# Side-chain replacements in a nanobody against a fission yeast 24 kDa subunit homolog

The target was the mitochondrial NADH-ubiquinone oxidoreductase 24 kDa subunit homolog C11E3.12 of Schizosaccharomyces pombe: MKPIRFFKPENLQLAKAILARYPLRFQSAALVPLLDLAQRQHGTWIPPTAMYEIASLAGVSIDYVHSLILAYPNDFFWRPKKPRVRICNSWMCQQAAEEQGNSNWDSQCRSVATKYGFDVENTGCLGNCFQGPAMWINDKIYGVNTKEKLVDIMEALTQKKN

The starting binder was a 122-residue nanobody: EVQLVESGGGLVQPGGSLRLSCAASGFTFSDWAMGWFRQAPGQEREFVALIAWSGGSTDYEDSAKGRFTISRDNAKNTVYLQMNSLKPEDTGVYFCAASMGLWYDSRGYKMWGQGTQVTVSS

The two are predicted to dock like this:
Amino acid sequence: MKPIRFFKPENLQLAKAILARYPLRFQSAALVPLLDLAQRQHGTWIPPTAMYEIASLAGVSIDYVHSLILAYPNDFFWRPKKPRVRICNSWMCQQAAEEQGNSNWDSQCRSVATKYGFDVENTGCLGNCFQGPAMWINDKIYGVNTKEKLVDIMEALTQKKN
Amino acid sequence: EVQLVESGGGLVQPGGSLRLSCAASGFTFSDWAMGWFRQAPGQEREFVALIAWSGGSTDYEDSAKGRFTISRDNAKNTVYLQMNSLKPEDTGVYFCAASMGLWYDSRGYKMWGQGTQVTVSS
């Protein structure tokens, strides 16, 4: 019978030492340091295998571990940061969209980006308004003037792992 | 084959003492936390005591505190429950159980013994 293991041997020893610092009846106090240890081992987020091992070691439900991660959203991540689109709403970009006949361009972009799982925000001038309409997808500026081009970019950026 | 085998149960008068033993085989005993549970007829299994992997941390249900002592000998693959000042309310089948973690709930225990009867009666 082999348990699912996330922690490397040295980190499993640290996890057990963390648990030993807290009274057995106050298990919630140990979970935050355990989640921090797991996130540091994995890199930038906490995978499900880590959540299961932490829950098993501390004697709590997996749902409790997950709810604790959600309670500290600036500190713990249970998946990679959601990608985002920032749509330039400067006057110059609005004029460029209207001149191209795209008076509802912002709405079209939001519909497409949301479909692909991107967070959508508005932003001021990005320094590319003379090629407008401009948007920032993740960390790169694009001049995008058709729905089809936006879809192509979103497809390229969101290729799913199987 | 994984086995947990309890022994040391029996009939005892109120105020008496018993020492339960649980011999473990078929797994790496020192990697597992151990617990004792009790079940009276018609009742669910109740938490009695737990002991951490190295034996350094223990806890008990409230009525057992001060009367029961859980211990382990990792060299002998054995966990013990010393029960002193026994009361009729302590009557039941006592089970030894193993978990990878520090669980009070019986659902956290993956391996179980067959149980040993403890009866406290005048």

Numbering runs sequentially along each chain, not by an antibody scheme. All structures and binding effects were computed rather than measured.

In the starting model, the target loop bearing Leu24 and Arg25 met the binder's CDR2, CDR3 and nearby framework. Binder Trp53 lay against the target's helical Lys16 and Leu19, while CDR3 also reached target Pro3 and the stretch from Ser56 to Val60, where a helix gives way to a loop.

## Round 1: Trp103Thr

Predicted binding fell after Trp103Thr. The CDR3 tryptophan had rested against target Ser56, Gly59 and Val60 and hydrogen-bonded to the Ser56 backbone. With threonine, the binder could not be placed reliably, perhaps because so short a side chain cannot span that helix end. The starting design remained the running best.

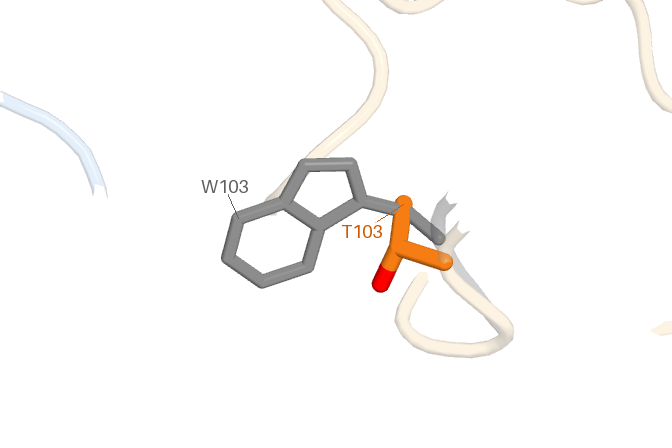
Trp103Thr, with the old binder laid onto the new pose, the old side chain gray and the new orange; target residues, blue in the close-ups, are too distant to appear here. Throughout, dashed lines are the polar contacts of just the one model drawn; only those that persist from model to model count as bonds in the text.

## Round 2: Asp59Gln

With Asp59Gln applied, modelled binding went down. In CDR2, Asp59 had touched target Leu24 and Arg25 and formed a salt bridge with the arginine. Glutamine is longer and neutral, so the missing charge may explain why no dependable pose emerged. Aspartate stayed.

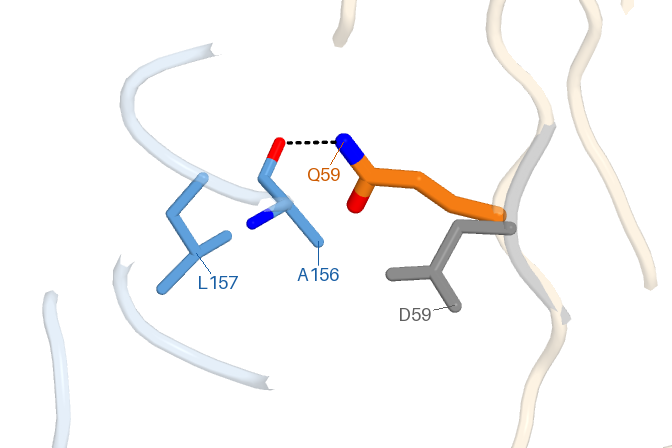
Asp59Gln, with the old binder laid onto the new pose and target Ala156 and Leu157 drawn.

## Round 3: Met111Tyr

The Met111Tyr binder outperformed the running best in the prediction. Neither side chain at this CDR3 position kept a steady hold on the target, so the contacts did not explain the gain. Tyrosine might support the loop's conformation, but that is conjecture. The replacement was carried forward.

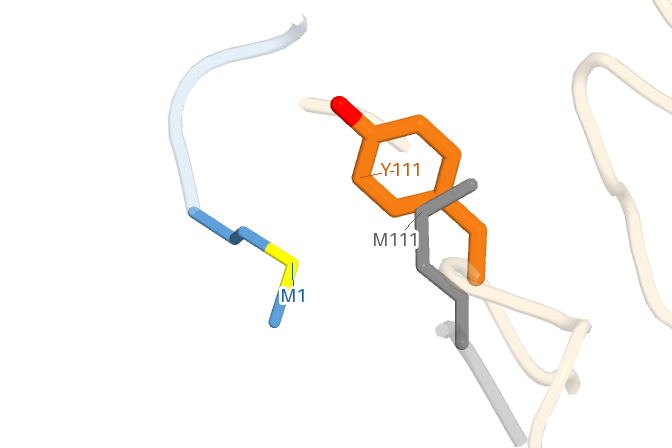
Met111Tyr, shown with target Met1.

## Round 4: Asp31Asn

For computed binding, Asp31Asn was strongly detrimental. In the running best, this CDR1 aspartate had engaged target Lys16 through a salt bridge and a hydrogen bond from its own backbone. The variant had no convincing placement and was dropped. Asparagine has nearly the same shape as aspartate, which points to charge as the likely difference.

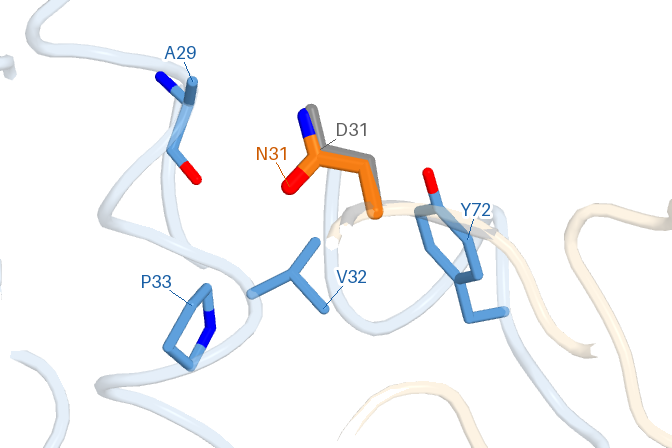
Asp31Asn, with the old binder laid onto the new pose and target Ala29, Val32, Pro33 and Tyr72 drawn.

## Round 5: Asp59Asn

Carrying Asp59Asn, the binder was predicted to interact far more weakly than the running best. Where aspartate had paired with target Arg25, asparagine left the whole pose uncertain. Both amides had now fared worse here, suggesting that the negative charge mattered and that glutamine's extra length was not the sole problem. Asp59 was retained.

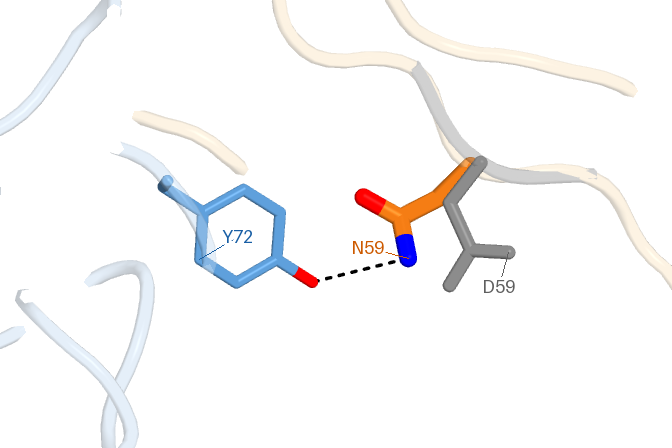
Asp59Asn, with the old binder laid onto the new pose and target Tyr72 drawn.

## Round 6: Gly101His + Tyr104Trp

The prediction for Gly101His + Tyr104Trp was a large loss of binding. In CDR3, Gly101 had grazed target Ser56 and Leu57, and Tyr104 had leaned on target Leu24 and Arg25. With both enlarged, no trustworthy complex emerged. Crowding was plausible, but the loss could not be assigned to either replacement, and neither was kept.

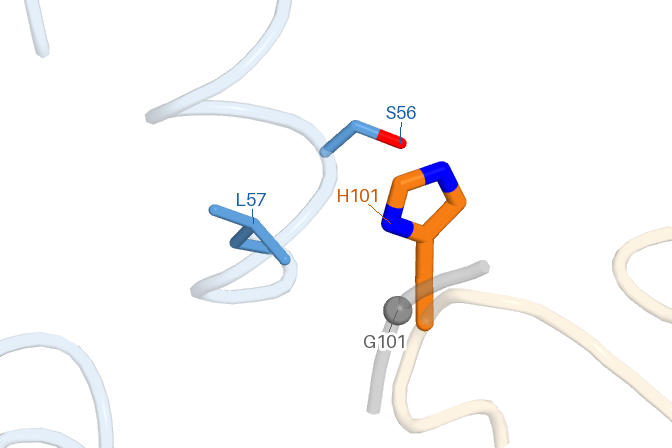
Gly101His, shown with target Ser56 and Leu57.

## Round 7: Ala52Thr + Met100Trp

Predicted binding rose sharply after Ala52Thr + Met100Trp. In the running best, Met100 of CDR3 had only brushed target Ser56 and Leu57. Tryptophan settled against target Pro3, Arg5, Leu12 and Leu57 and hydrogen-bonded to Glu53, an arrangement suited to a broad ring with an NH donor. In CDR2, Thr52 just reached target Leu24, where alanine had made no lasting contact.

Elsewhere, binder Trp32 and Lys110 gained packing against target Pro3, and binder Trp103 against target Val60, while binder Asp59 lost its packing with target Leu24 and Arg25. The tryptophan's contacts were the more striking, but this round could not divide the credit. Both replacements were carried forward.

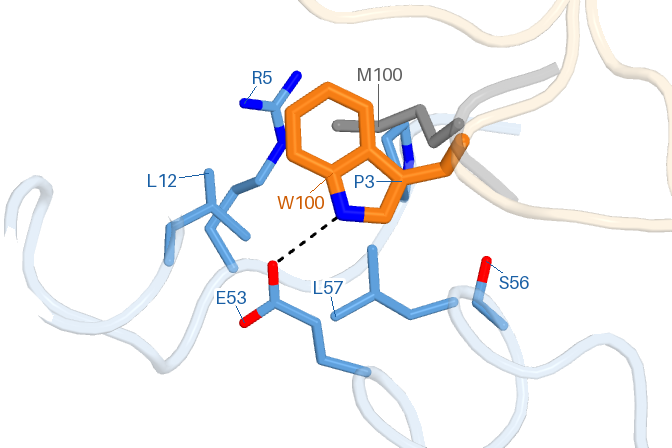
Met100Trp, shown with target Pro3, Arg5, Leu12, Glu53, Ser56 and Leu57.

## Round 8: Lys110Asp

When Lys110Asp was applied, modelled binding stayed about flat. The CDR3 lysine had lain along target Lys2 and Pro3, whereas aspartate only skimmed target Met1. Binder Tyr104 meanwhile gained a hydrogen bond to target Arg25. Either the lysine contributed little or its loss was offset. The running best was unchanged.

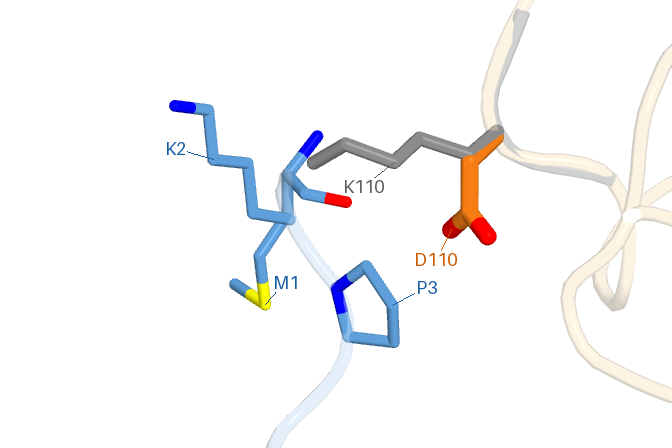
Lys110Asp, shown with target Met1, Lys2 and Pro3.

## Round 9: Leu102Thr

The Leu102Thr binder fell far short of the running best in the prediction. This CDR3 leucine had fitted against target Leu24 and Gln27, with a main-chain hydrogen bond to the target Leu57 backbone. Threonine kept that bond and the Leu24 contact but lost Gln27, and binder Trp100 and Lys110 both came away from target Pro3.

New contacts did not compensate: binder Asp31 formed a salt bridge with target Arg5, while target Ser56 gained packing from binder Trp100 and a backbone hydrogen bond with binder Gly101. Leucine's longer, nonpolar side chain probably seated the loop better, and it stayed.

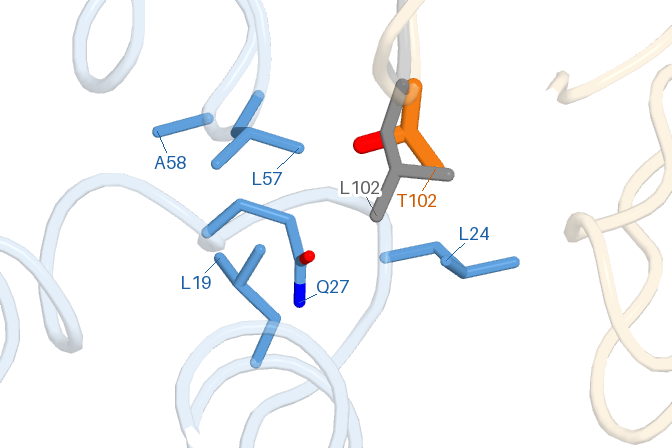
Leu102Thr, shown with target Leu19, Leu24, Gln27, Leu57 and Ala58.

## Round 10: Thr58Leu

For computed binding, Thr58Leu was essentially neutral. Either side chain at this CDR2 position made only glancing contact with target Leu24, so the added hydrophobic surface apparently found little to cover. Binder Trp100 gained packing against target Glu53, and binder Tyr104 a hydrogen bond to target Arg25, without evident benefit. Threonine was kept.

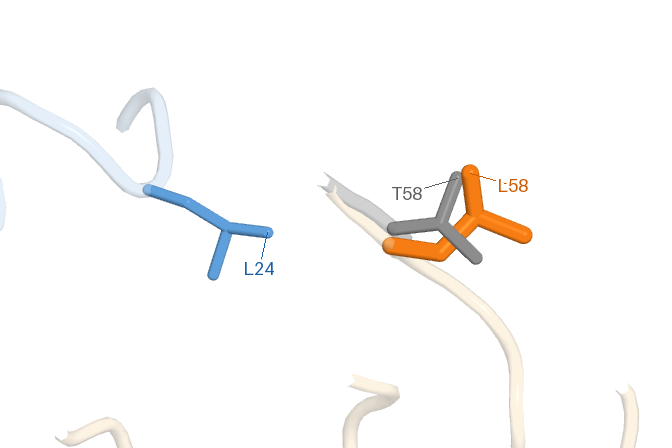
Thr58Leu, shown with target Leu24.

## Round 11: Lys110Asn

Carrying Lys110Asn, the binder formed a stronger predicted interaction than the running best. Lysine's packing against target Lys2 and Pro3 gave way to hydrogen bonds with the backbone of target Met1, from both the main chain and the side chain of asparagine. The amide can donate a hydrogen bond where aspartate's carboxylate cannot, which may explain their different outcomes. Asn110 joined the running best.

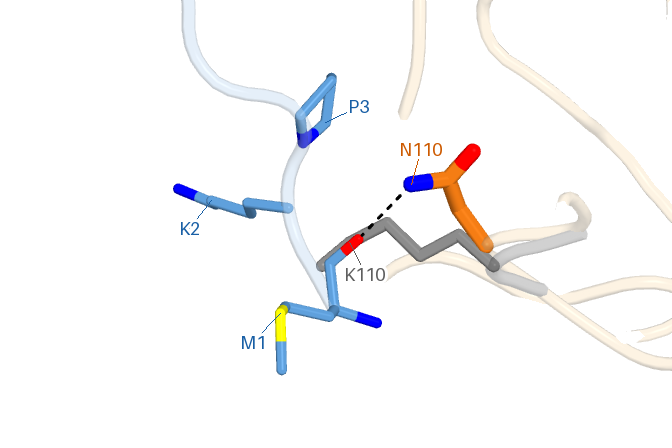
Lys110Asn, shown with target Met1, Lys2 and Pro3.

## Round 12: Thr58Arg

The prediction for Thr58Arg was little change in binding. Arginine, like threonine, scarcely reached target Leu24. Binder Trp53 lost its packing against target Leu19, and binder Asn110 its main-chain bond to target Met1, at no apparent cost. With both a hydrophobic and a charged replacement tolerated, position 58 looked peripheral. The running best stood.

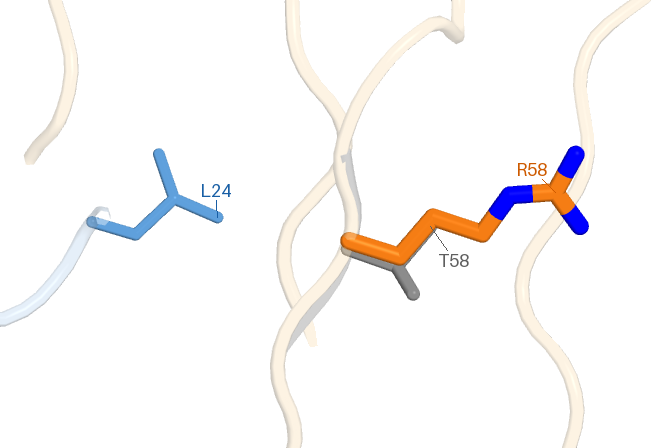
Thr58Arg, shown with target Leu24.

## Round 13: Leu102Gly

Predicted binding dropped steeply after Leu102Gly. Leucine had contacted target Gln27 and shared a backbone hydrogen bond with target Leu57; glycine merely grazed target Leu57 and Gly59. The backbone of binder Tyr60 also lost its bond to target Arg25.

Some changes looked favorable: binder Lys65 no longer sat near the like-charged Arg25, binder Asp31 formed a salt bridge with target Lys16, and binder Thr52 and Trp100 packed against target Leu24 and Glu53, respectively. They were not enough. As with threonine, the likeliest cause was the loss of leucine's nonpolar bulk, perhaps compounded by glycine's flexibility. Leucine was retained.

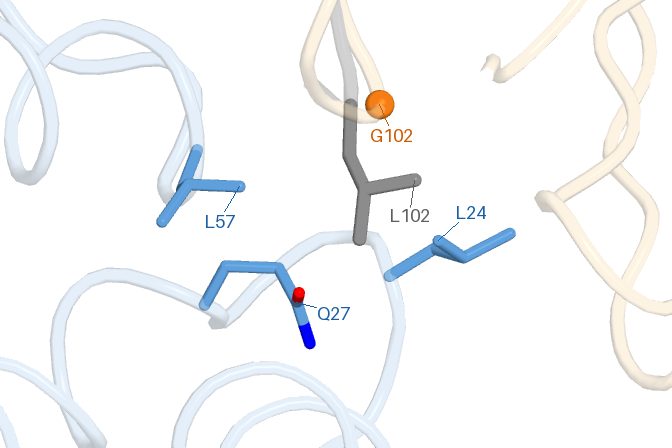
Leu102Gly, shown with target Leu24, Gln27 and Leu57.

## Round 14: Trp100Met

With Trp100Met applied, modelled binding went down a long way. Removing the indole that had spanned target Pro3, Arg5, Leu12 and Leu57 and bonded to Glu53 left no reliable pose. Because binder Thr52 remained, this variant isolated the tryptophan and showed its importance in this background, though the threonine's own contribution stayed unknown. Trp100 was kept.

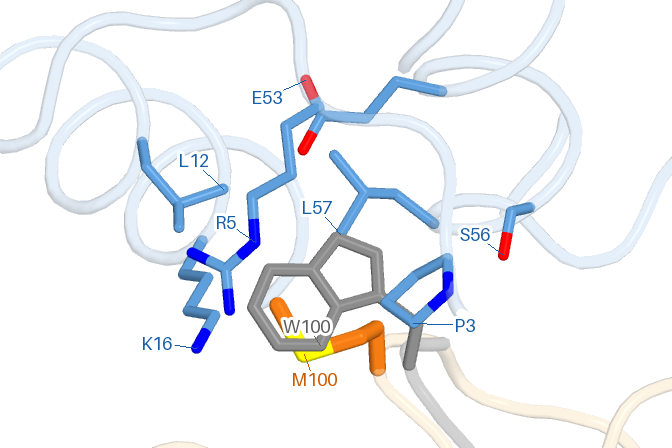
Trp100Met, shown with target Pro3, Arg5, Leu12, Lys16, Glu53, Ser56 and Leu57.

## Ala52Thr + Met100Trp + Lys110Asn + Met111Tyr

The best design overall, from round 11, had a confidently modelled interface and ranked far above the start in predicted binding: EVQLVESGGGLVQPGGSLRLSCAASGFTFSDWAMGWFRQAPGQEREFVALITWSGGSTDYEDSAKGRFTISRDNAKNTVYLQMNSLKPEDTGVYFCAASWGLWYDSRGYNYWGQGTQVTVSS

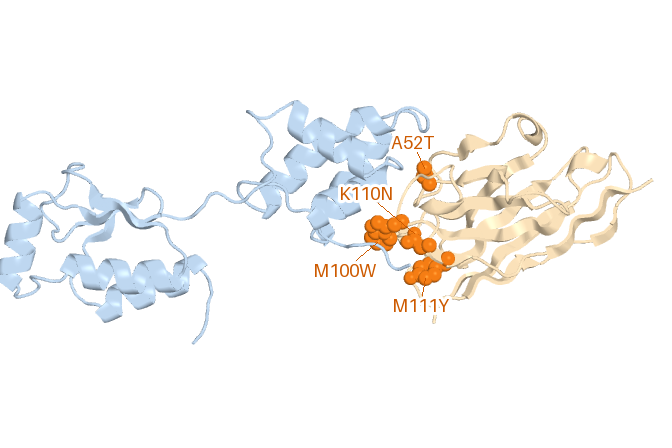
The whole final complex, with the target pale blue, the binder pale orange and the side chains that differ from the start as orange spheres.

Against this target, the predictions favored large hydrophobic side chains in CDR3: Trp100 between the target's N-terminal segment and helices, Leu102 beside target Gln27 and Leu57, and Trp103 across the helix end. They also preferred a neutral amide at binder position 110, bonding to the target Met1 backbone, and tyrosine at 111 for reasons the contacts did not reveal.

Outside CDR3, they favored aspartate at binder positions 59 and 31, facing target Arg25 and Lys16, although the Lys16 salt bridge came and went and was absent from the final model. Binder position 58 tolerated change without reward. The replacements to avoid, by these predictions, were those that neutralized either aspartate, shrank the side chain at 100, 102 or 103, or combined His101 with Trp104.